# Designing a binder against the Tse2 toxin domain: what each substitution did

The target is the Tse2 ADP-ribosyltransferase toxin domain-containing protein from Bacteria.

Target sequence: MQVEDLFLAPEDLYRLGNSTSPRLTNIRRPKDVDTIDVNGIAVVVANGKGISLSTKQRLDSAPMSGWVWKIPKGVQVPSGLRLLNDRPGHYSLCPVSNMPLDEFKGLLSKMAMKCQKVFKKQVV

Starting binder sequence: NLQDLENDPEVRQVRRYMRRLRRLLRRYPGDRKIRKELLRLQKKAIQWMKSEYPDYSEQEIQQVLQQ

Predicted starting complex, target first:
């Protein structure tokens, strides 16, 4: 499957978080990314794994409640990150190249500042 | 290995709701509405978790959801 690197949101993208954060920097290994140890420093592998973002339709189908955060269409990702539309309704926000985990979290923090808290999703 | 999935806050939320429905079904075993809701949630949760957690098998996902 050929997936083009994207450097801006091609459509509105969504993430469940809490009332204060879209939780982009809450990285769990190996669920979110793979890492390797380089001289005692965790390095994120640029293999397409990353932080999950969803289309509205995929968000609506999710079986949990939470605060919905939006990355509006056209928002540019920070330099060093890319978006991959790696499966239907799913985007991976991931590094362009291998980088230290702390650097990746810093870029995700910059991305989080571009997210808008929009509503609370309830699964009744 | 399953510990990472079990500790996921989103997975924990879904598990709590499923456990509540299972408790209700044990109390009211003939209640079709509760049974239907549990089956609906289980199917939806499995589909969502397969999409969100591609490194886990369906059996691993089901094991976590049954707890």
């Amino acid at each position: 499957m050929q997936v083009e690197d994207l450097f801006l949101a091609p459509e509105d993208l969504y993430r469940l978080g809490n009332s204060t954060s879209p939780r982009l920097t809450n990285i769990r290994r190996p669920k979110d990314v793979d890492t390797i140890d380089v001289n005692g420093i965790a390095v994120v592998v640029a293999n397409g794994k990353g932080i999950s973002l969803s289309t509205k339709q995929r968000l609506d189908s999710a079986p949990m409640s939470g605060w919905v955060w939006k990355i509006p269409k056209g928002v540019q990702v920070p330099s060093g990150l890319r978006l991959l539309n790696d499966r239907p309704g799913h985007y991976s926000l991931c590094p362009v190249s291998n980088m230290p985990l702390d650097e990746f979290k810093g870029l995700l923090s910059k991305m989080a500042m571009k997210c808008q808290k929009v509503f609370k999703k309830q699964v009744v | 290995n399953l510990q990472d999935l079990e500790n996921d806050p989103e997975v924990r939320q879904v598990r709590r709701y499923m456990r509540r429905l299972r408790r209700l079904l044990r109390r009211y075993p003939g209640d079709r509405k509760i049974r239907k809701e549990l089956l609906r949630l289980q199917k939806k949760a499995i589909q969502w978790m397969k999409s969100e957690y591609p490194d886990y098998s369906e059996q691993e996902i089901q094991q976590v959801l049954q707890q």

Every structure and every outcome described here was computed by a model; none was measured in an experiment.

## Glutamine 13 to lysine, with leucine 41 to phenylalanine

The first variant combined glutamine 13 to lysine on helix 2 of the binder with leucine 41 to phenylalanine on helix 3. It was predicted to bind worse than the starting design. The starting binder had no reliably placed position on the target, and neither did this variant, so no contact can be said to have been gained or lost. Lysine brings a positive charge and phenylalanine a larger, aromatic side chain, but the models don't show which of them mattered. The starting design remained the running best.

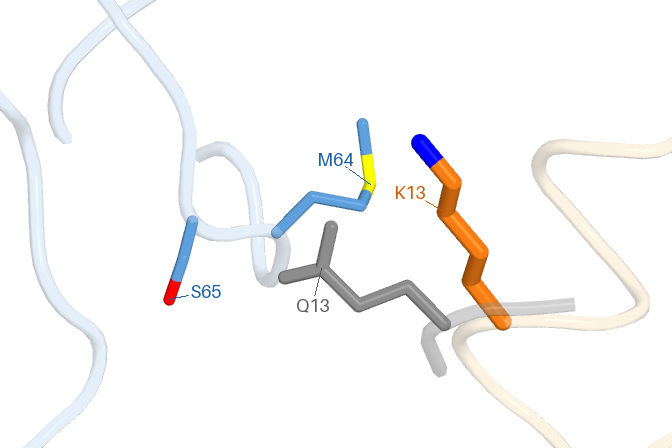
Close-up of glutamine 13 to lysine, with the old side chain in gray, the new one in orange and target residues Met64 and Ser65 in blue. Dashes in these pictures mark polar contacts in a single prediction; the text goes by what most predictions agree on, which may be fewer bonds.

## Serine 51 to isoleucine, with glutamate 52 to histidine

Here two neighbors on helix 3 of the binder changed together: serine 51 to isoleucine and glutamate 52 to histidine. The pair was predicted to be harmless, scoring about level with the running best. Serine is small and polar where isoleucine is greasy, and histidine gives up glutamate's negative charge. With the binder still not settled in a trustworthy position, there were no dependable contacts to explain the result. Neither substitution was carried forward.

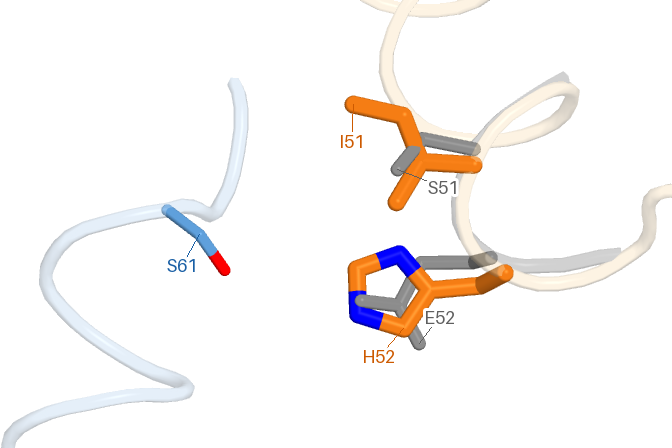
Close-up of serine 51 to isoleucine and glutamate 52 to histidine, with the old binder laid onto the new pose and target residue Ser61 drawn.

## Glutamate 10 to aspartate, with serine 51 to aspartate

This variant put aspartate at two binder positions, replacing glutamate 10 on helix 2 and serine 51 on helix 3. Predicted affinity was far higher, and both substitutions entered the running best. The binder now had a confidently modelled position. Asp10 formed salt bridges with the target's Arg23 and Arg28 and lay against its Met64. Asp51 formed salt bridges with the target's Arg58 and Arg87, while its backbone hydrogen-bonded to Arg87. The likely reason is charge: serine 51 had none to offer these arginines. Glutamate 10 was already acidic, so the gain there, if any, is harder to explain, and the two effects can't be separated.

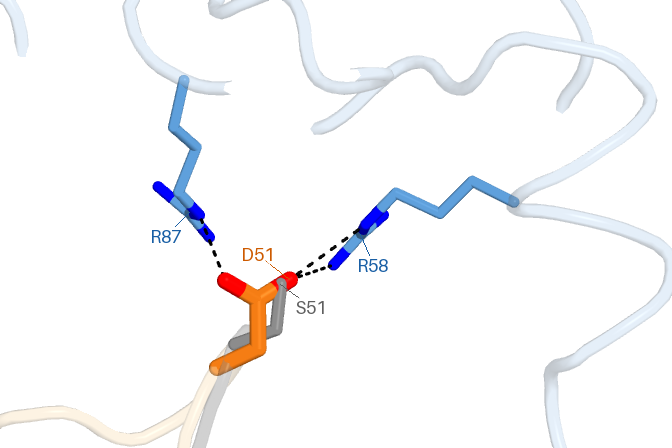
Close-up of serine 51 to aspartate, with target residues Arg58 and Arg87.

## Glutamine 13 to asparagine, with tryptophan 48 to threonine

Next came glutamine 13 to asparagine on helix 2 and tryptophan 48 to threonine on helix 3. The combination scored far below the running best and was dropped. In the running best, the binder's Gln13 touched the target's Met64 and Ser65 and its side chain hydrogen-bonded to the backbone of Ser65. Trp48 covered Ala62, Pro63 and Met64 of the target. The variant lost its dependable placement altogether. Threonine is much smaller than tryptophan and has no aromatic ring, so the loss of that broad surface may have contributed, though this pair alone can't assign the blame.

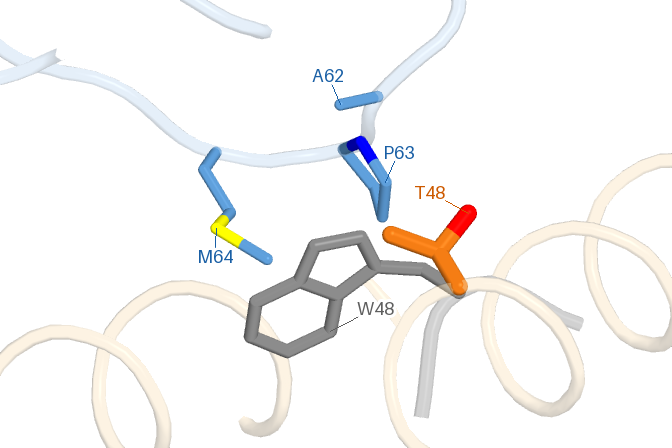
Close-up of tryptophan 48 to threonine, with target residues Ala62, Pro63 and Met64.

## Tyrosine 17 to glutamine, with aspartate 51 to histidine

In this variant, tyrosine 17 to glutamine on helix 2 accompanied aspartate 51 to histidine on helix 3. Together they were predicted to be severely damaging, and the running best stood. Before the change, the binder's Tyr17 rested against the target's Val123 and Val124, and its side chain hydrogen-bonded to the backbone of Val124. Asp51 held its salt bridges with Arg58 and Arg87. Afterward, no reliable position remained. Histidine cannot supply aspartate's negative charge to two arginines, a plausible cause, but the loss of tyrosine's ring may have mattered too.

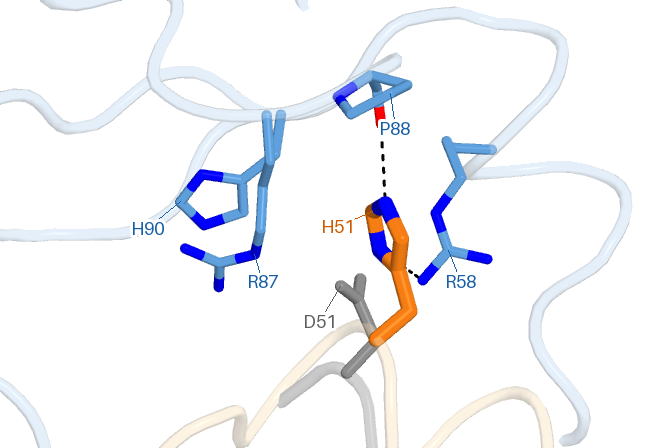
Close-up of aspartate 51 to histidine, with target residues Arg58, Arg87, Pro88 and His90.

## Tryptophan 48 to tyrosine, with tyrosine 53 to glutamine

Tryptophan 48 to tyrosine on helix 3 was paired with tyrosine 53 to glutamine in the loop that follows. Predicted affinity was lower, so neither was kept. Yet the listed contacts survived: Tyr48 still met the target's Ala62, Pro63 and Met64, and Gln53 still lay against Lys31. The binder's Val14 even gained contact with Met64, and its Glu52 a salt bridge with Arg87. The contacts therefore don't explain the decline. Tyrosine is smaller than tryptophan, and glutamine lacks an aromatic ring, but either difference could be responsible.

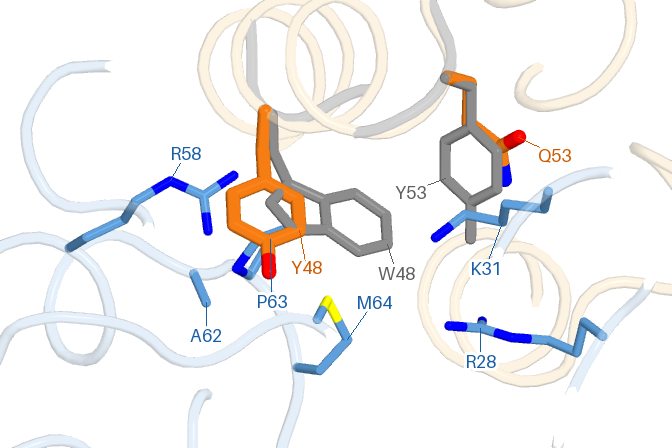
Close-up of tryptophan 48 to tyrosine and tyrosine 53 to glutamine, with target residues Arg28, Lys31, Arg58, Ala62, Pro63 and Met64.

## Aspartate 10 to glutamate, with alanine 45 to serine

One variant restored the starting residue at position 10, aspartate to glutamate, and changed alanine 45 to serine on helix 3. It was predicted to bind worse than the running best and was set aside. Glu10 kept its contact with the target's Met64 but lost the salt bridges with Arg23 and Arg28. Position 45 made only marginal contact with Pro63, before and after. The lost salt bridges are the clearest candidate for the drop. Since glutamate carries the same charge as aspartate, its longer side chain may simply fit less well here.

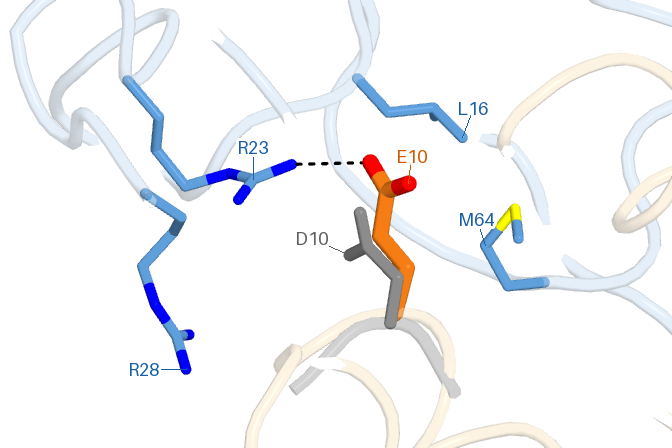
Close-up of aspartate 10 to glutamate, with target residues Leu16, Arg23, Arg28 and Met64.

## Alanine 45 to glycine, with tyrosine 53 to histidine

The next pair was alanine 45 to glycine on helix 3 and tyrosine 53 to histidine in the loop. It scored below the running best, which was left unchanged. Gly45 had the same slight contact with the target's Pro63 as alanine, and His53 still lay against Lys31. Elsewhere, the binder's Asp8 gained a salt bridge with Lys31, but Asp10 lost the one with Arg28 and Lys44 moved off Ser61. Glycine tends to loosen helices, which may have played a part; the contacts at the two changed positions don't settle it.

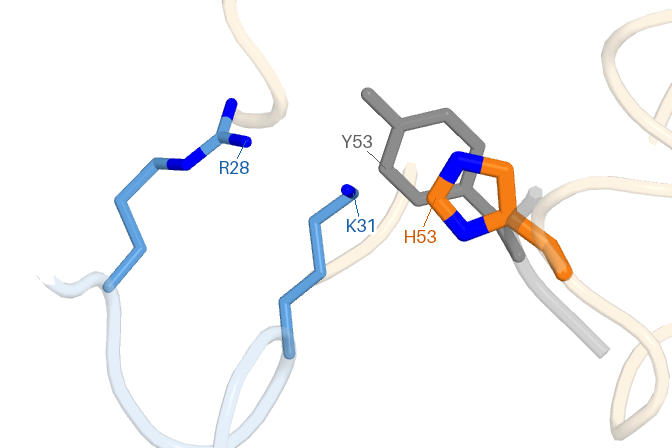
Close-up of tyrosine 53 to histidine, with target residues Arg28 and Lys31.

## Glutamine 13 to asparagine

Glutamine 13 to asparagine now returned by itself. This time predicted affinity was far higher, and the substitution joined the running best. Asn13 kept contact with the target's Met64 and the side-chain hydrogen bond to the backbone of Ser65. Around it, the binder's Val14 reached Met64, while Arg40 and Lys44 hydrogen-bonded to the backbone of Val124. Asparagine has the same amide group on a shorter side chain, which may let the helix sit better. The result also casts the earlier pair in a new light: since asparagine 13 alone was favorable on the same background, the threonine at position 48 was probably what harmed that variant.

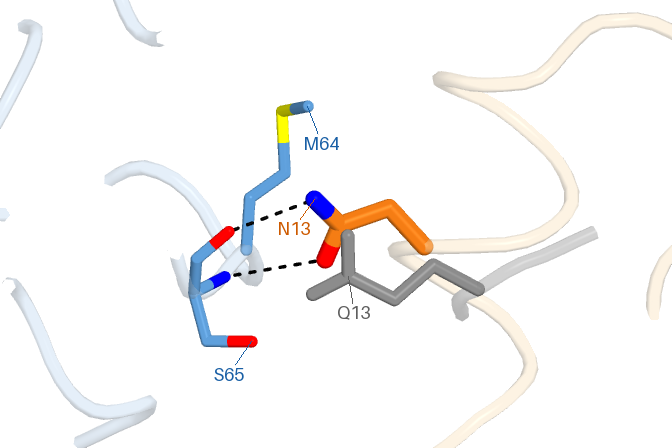
Close-up of glutamine 13 to asparagine, with target residues Met64 and Ser65.

## Aspartate 10 to asparagine, with leucine 41 to tyrosine

Aspartate 10 to asparagine on helix 2 and leucine 41 to tyrosine on helix 3 were combined next. The variant was predicted to bind far worse, and the running best was retained. Asn10 exchanged a salt bridge with the target's Arg28 and contact with Met64 for a hydrogen bond to Arg23. Tyr41 actually gained contacts, touching Val123 as well as Pro63 and hydrogen-bonding to the backbone of Pro63. The loss of negative charge at position 10 is therefore the likelier problem, although the binder's Lys44 also lost its hydrogen bond to Val124.

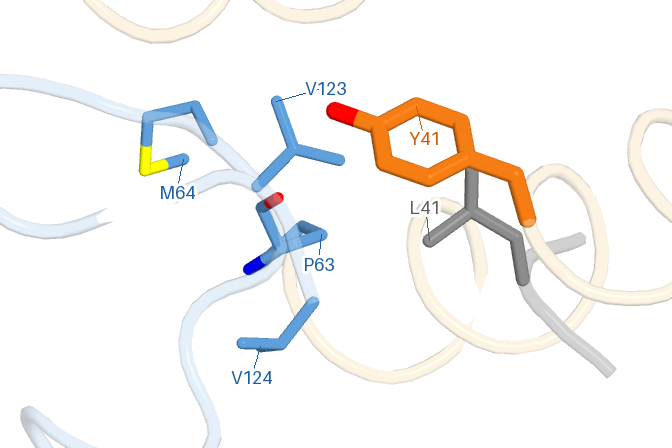
Close-up of leucine 41 to tyrosine, with target residues Pro63, Met64, Val123 and Val124.

## Tyrosine 17 to asparagine, with leucine 41 to phenylalanine

This pair placed asparagine at position 17 in place of tyrosine and phenylalanine at position 41 in place of leucine. It was predicted to be advantageous, by a plain margin, and both changes were adopted. Tyr17 had been touching only the target's Val123. Asn17 touched Val123 and Val124, and its side chain hydrogen-bonded to Ser65 and to the backbone of Pro63. Phe41 added Val123 to its contact with Pro63. The binder's Arg20 and Leu21 also reached Val124, though Arg40 and Lys44 gave up their hydrogen bonds there. A polar group at 17 and a larger hydrophobic one at 41 both seem to suit their surroundings, but their shares of the gain are unknown.

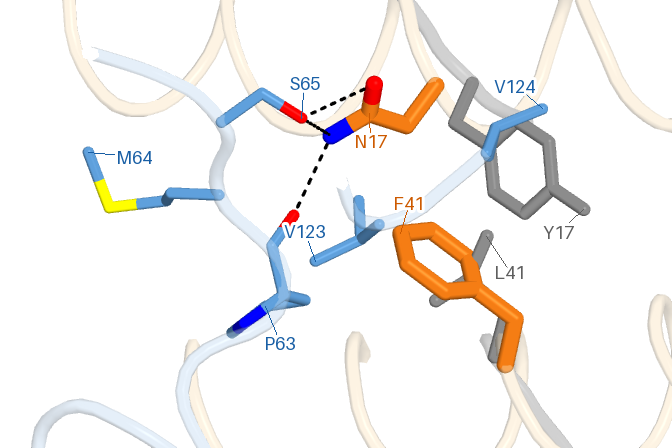
Close-up of tyrosine 17 to asparagine and leucine 41 to phenylalanine, with target residues Pro63, Met64, Ser65, Val123 and Val124.

## Aspartate 8 to tyrosine, with tyrosine 53 to tryptophan

Two loop positions changed here: aspartate 8 to tyrosine and tyrosine 53 to tryptophan. Predicted affinity fell below that of the running best, and neither was retained. Asp8 had formed a salt bridge with the target's Arg28; Tyr8 lay against Arg28 and Lys31 instead. Trp53 kept its contact with Lys31 but lost tyrosine's hydrogen bond to Arg28. Both changes thus removed a polar interaction with the same arginine, which probably outweighed the added aromatic surface.

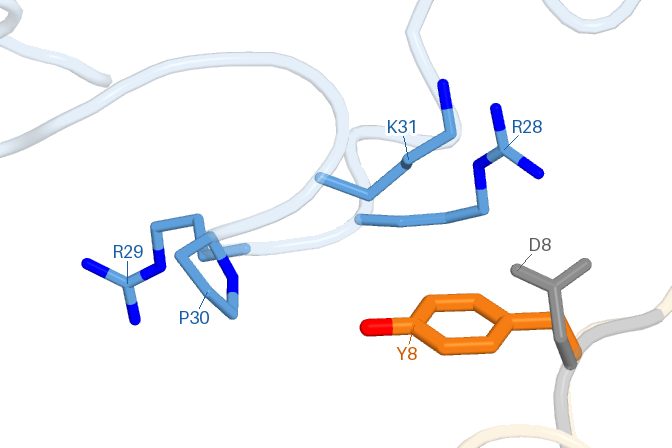
Close-up of aspartate 8 to tyrosine, with target residues Arg28, Arg29, Pro30 and Lys31.

## Serine 57 to threonine

Serine 57 to threonine, in a binder loop, was predicted to be tolerated: the variant scored level with the running best. Neither residue had a lasting contact with the target. The exchange adds only a methyl group and keeps the hydroxyl, so a neutral result is unsurprising away from the interface. Serine stayed in the running best.

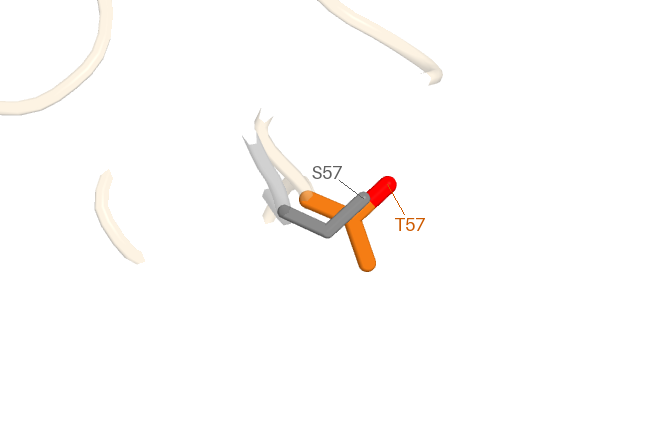
Close-up of serine 57 to threonine, with no target residue close enough to be drawn.

## Arginine 27 to lysine, with leucine 39 to glutamate

Arginine 27 to lysine on helix 2 and leucine 39 to glutamate on helix 3 made no appreciable difference to predicted affinity. Neither position had a steady contact with the target before or after. Lysine preserves arginine's positive charge, whereas glutamate is a drastic replacement for leucine; their distance from the target probably explains why even that was harmless. The running best went on without them.

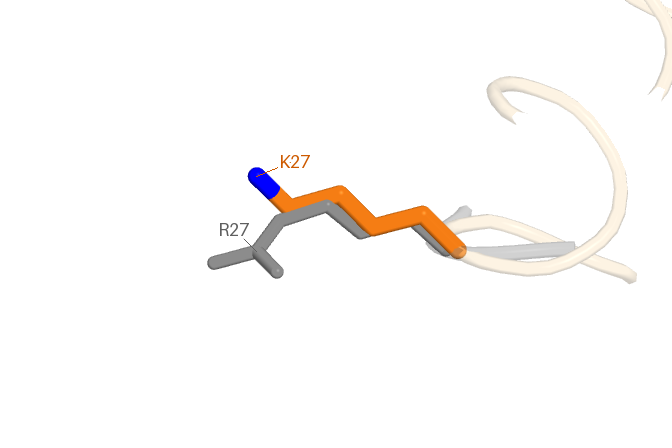
Close-up of arginine 27 to lysine, with no target residue close enough to be drawn.

## Aspartate 8 to asparagine, with glutamate 52 to alanine

Two acidic binder residues were neutralized at once, aspartate 8 to asparagine in the loop and glutamate 52 to alanine on helix 3. The variant was predicted to be harmful, and the running best held. Asn8 replaced the salt bridge with the target's Arg28 by hydrogen bonds to the backbone of Arg29 and Pro30. Ala52 kept its own backbone hydrogen bond to Lys31 but lost salt bridges with Lys31, Arg58 and Arg87. Less negative charge facing a basic surface is the likely cause, without showing which position cost more.

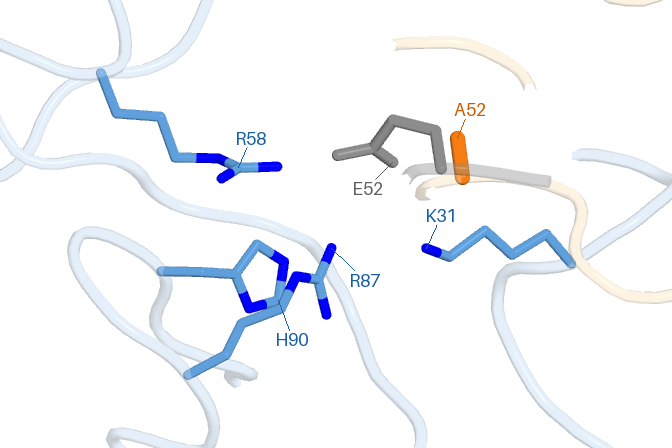
Close-up of glutamate 52 to alanine, with target residues Lys31, Arg58, Arg87 and His90.

## Methionine 18 to alanine, with leucine 39 to glutamate

Methionine 18 to alanine on helix 2 was combined with leucine 39 to glutamate on helix 3. The pair scored about the same as the running best and was not carried forward. Neither position steadily touched the target, which probably accounts for the tolerance despite the large changes in size and polarity. The binder's Asn17 lost its contact with Val124, with no visible penalty.

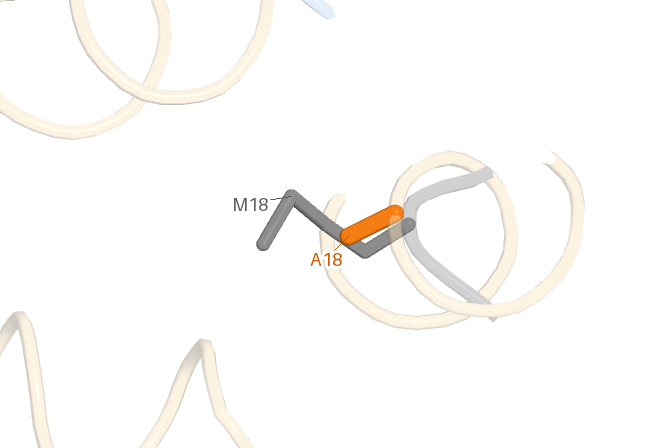
Close-up of methionine 18 to alanine, with no target residue close enough to be drawn.

## The final design

The overall best was the variant that introduced Asn17 and Phe41, which also carried Asp10, Asn13 and Asp51. It was predicted to bind far better than the starting design.

Final binder sequence: NLQDLENDPDVRNVRRNMRRLRRLLRRYPGDRKIRKELLRFQKKAIQWMKDEYPDYSEQEIQQVLQQ

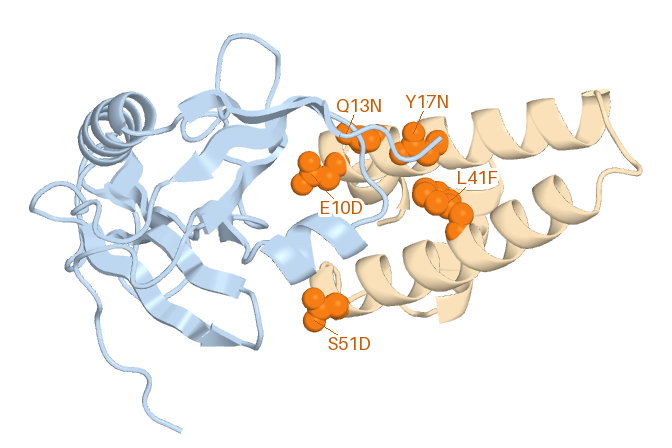
The whole final complex, with the target in pale blue, the binder in pale orange and the side chains that differ from the start as orange spheres.

## What this target wants from a binder

The predictions favor acidic side chains facing the target's basic patch. Asp8 and Asp10 address Arg28, while Asp51 and Glu52 address Arg58 and Arg87, with Glu52 also reaching Lys31. At position 10, aspartate looks preferable to glutamate or asparagine, although each comparison included a second change. Neutralizing 8 or 52, or placing histidine at 51, is best avoided on the same evidence.

Beside that patch, the binder needs a hydrophobic face for Ala62, Pro63, Met64 and Val123. Tryptophan is favored at 48: threonine was probably very damaging, and tyrosine appeared in a weaker pair. Phenylalanine at 41 looks useful alongside Asn17, though it did not rescue the early variant with Lys13. Alanine at 45 is the safe choice, as serine and glycine both appeared in poorer pairs.

Short polar side chains suit the ground between. Asparagine at 13 has the clearest support, having been tested alone, and asparagine at 17 is promising but was tested only with Phe41. Tyrosine at 53 is worth keeping, since glutamine, histidine and tryptophan all came in less favorable combinations. Positions 18, 27, 39 and 57, away from the target, appear free to vary, but the predictions offer no gain in affinity there.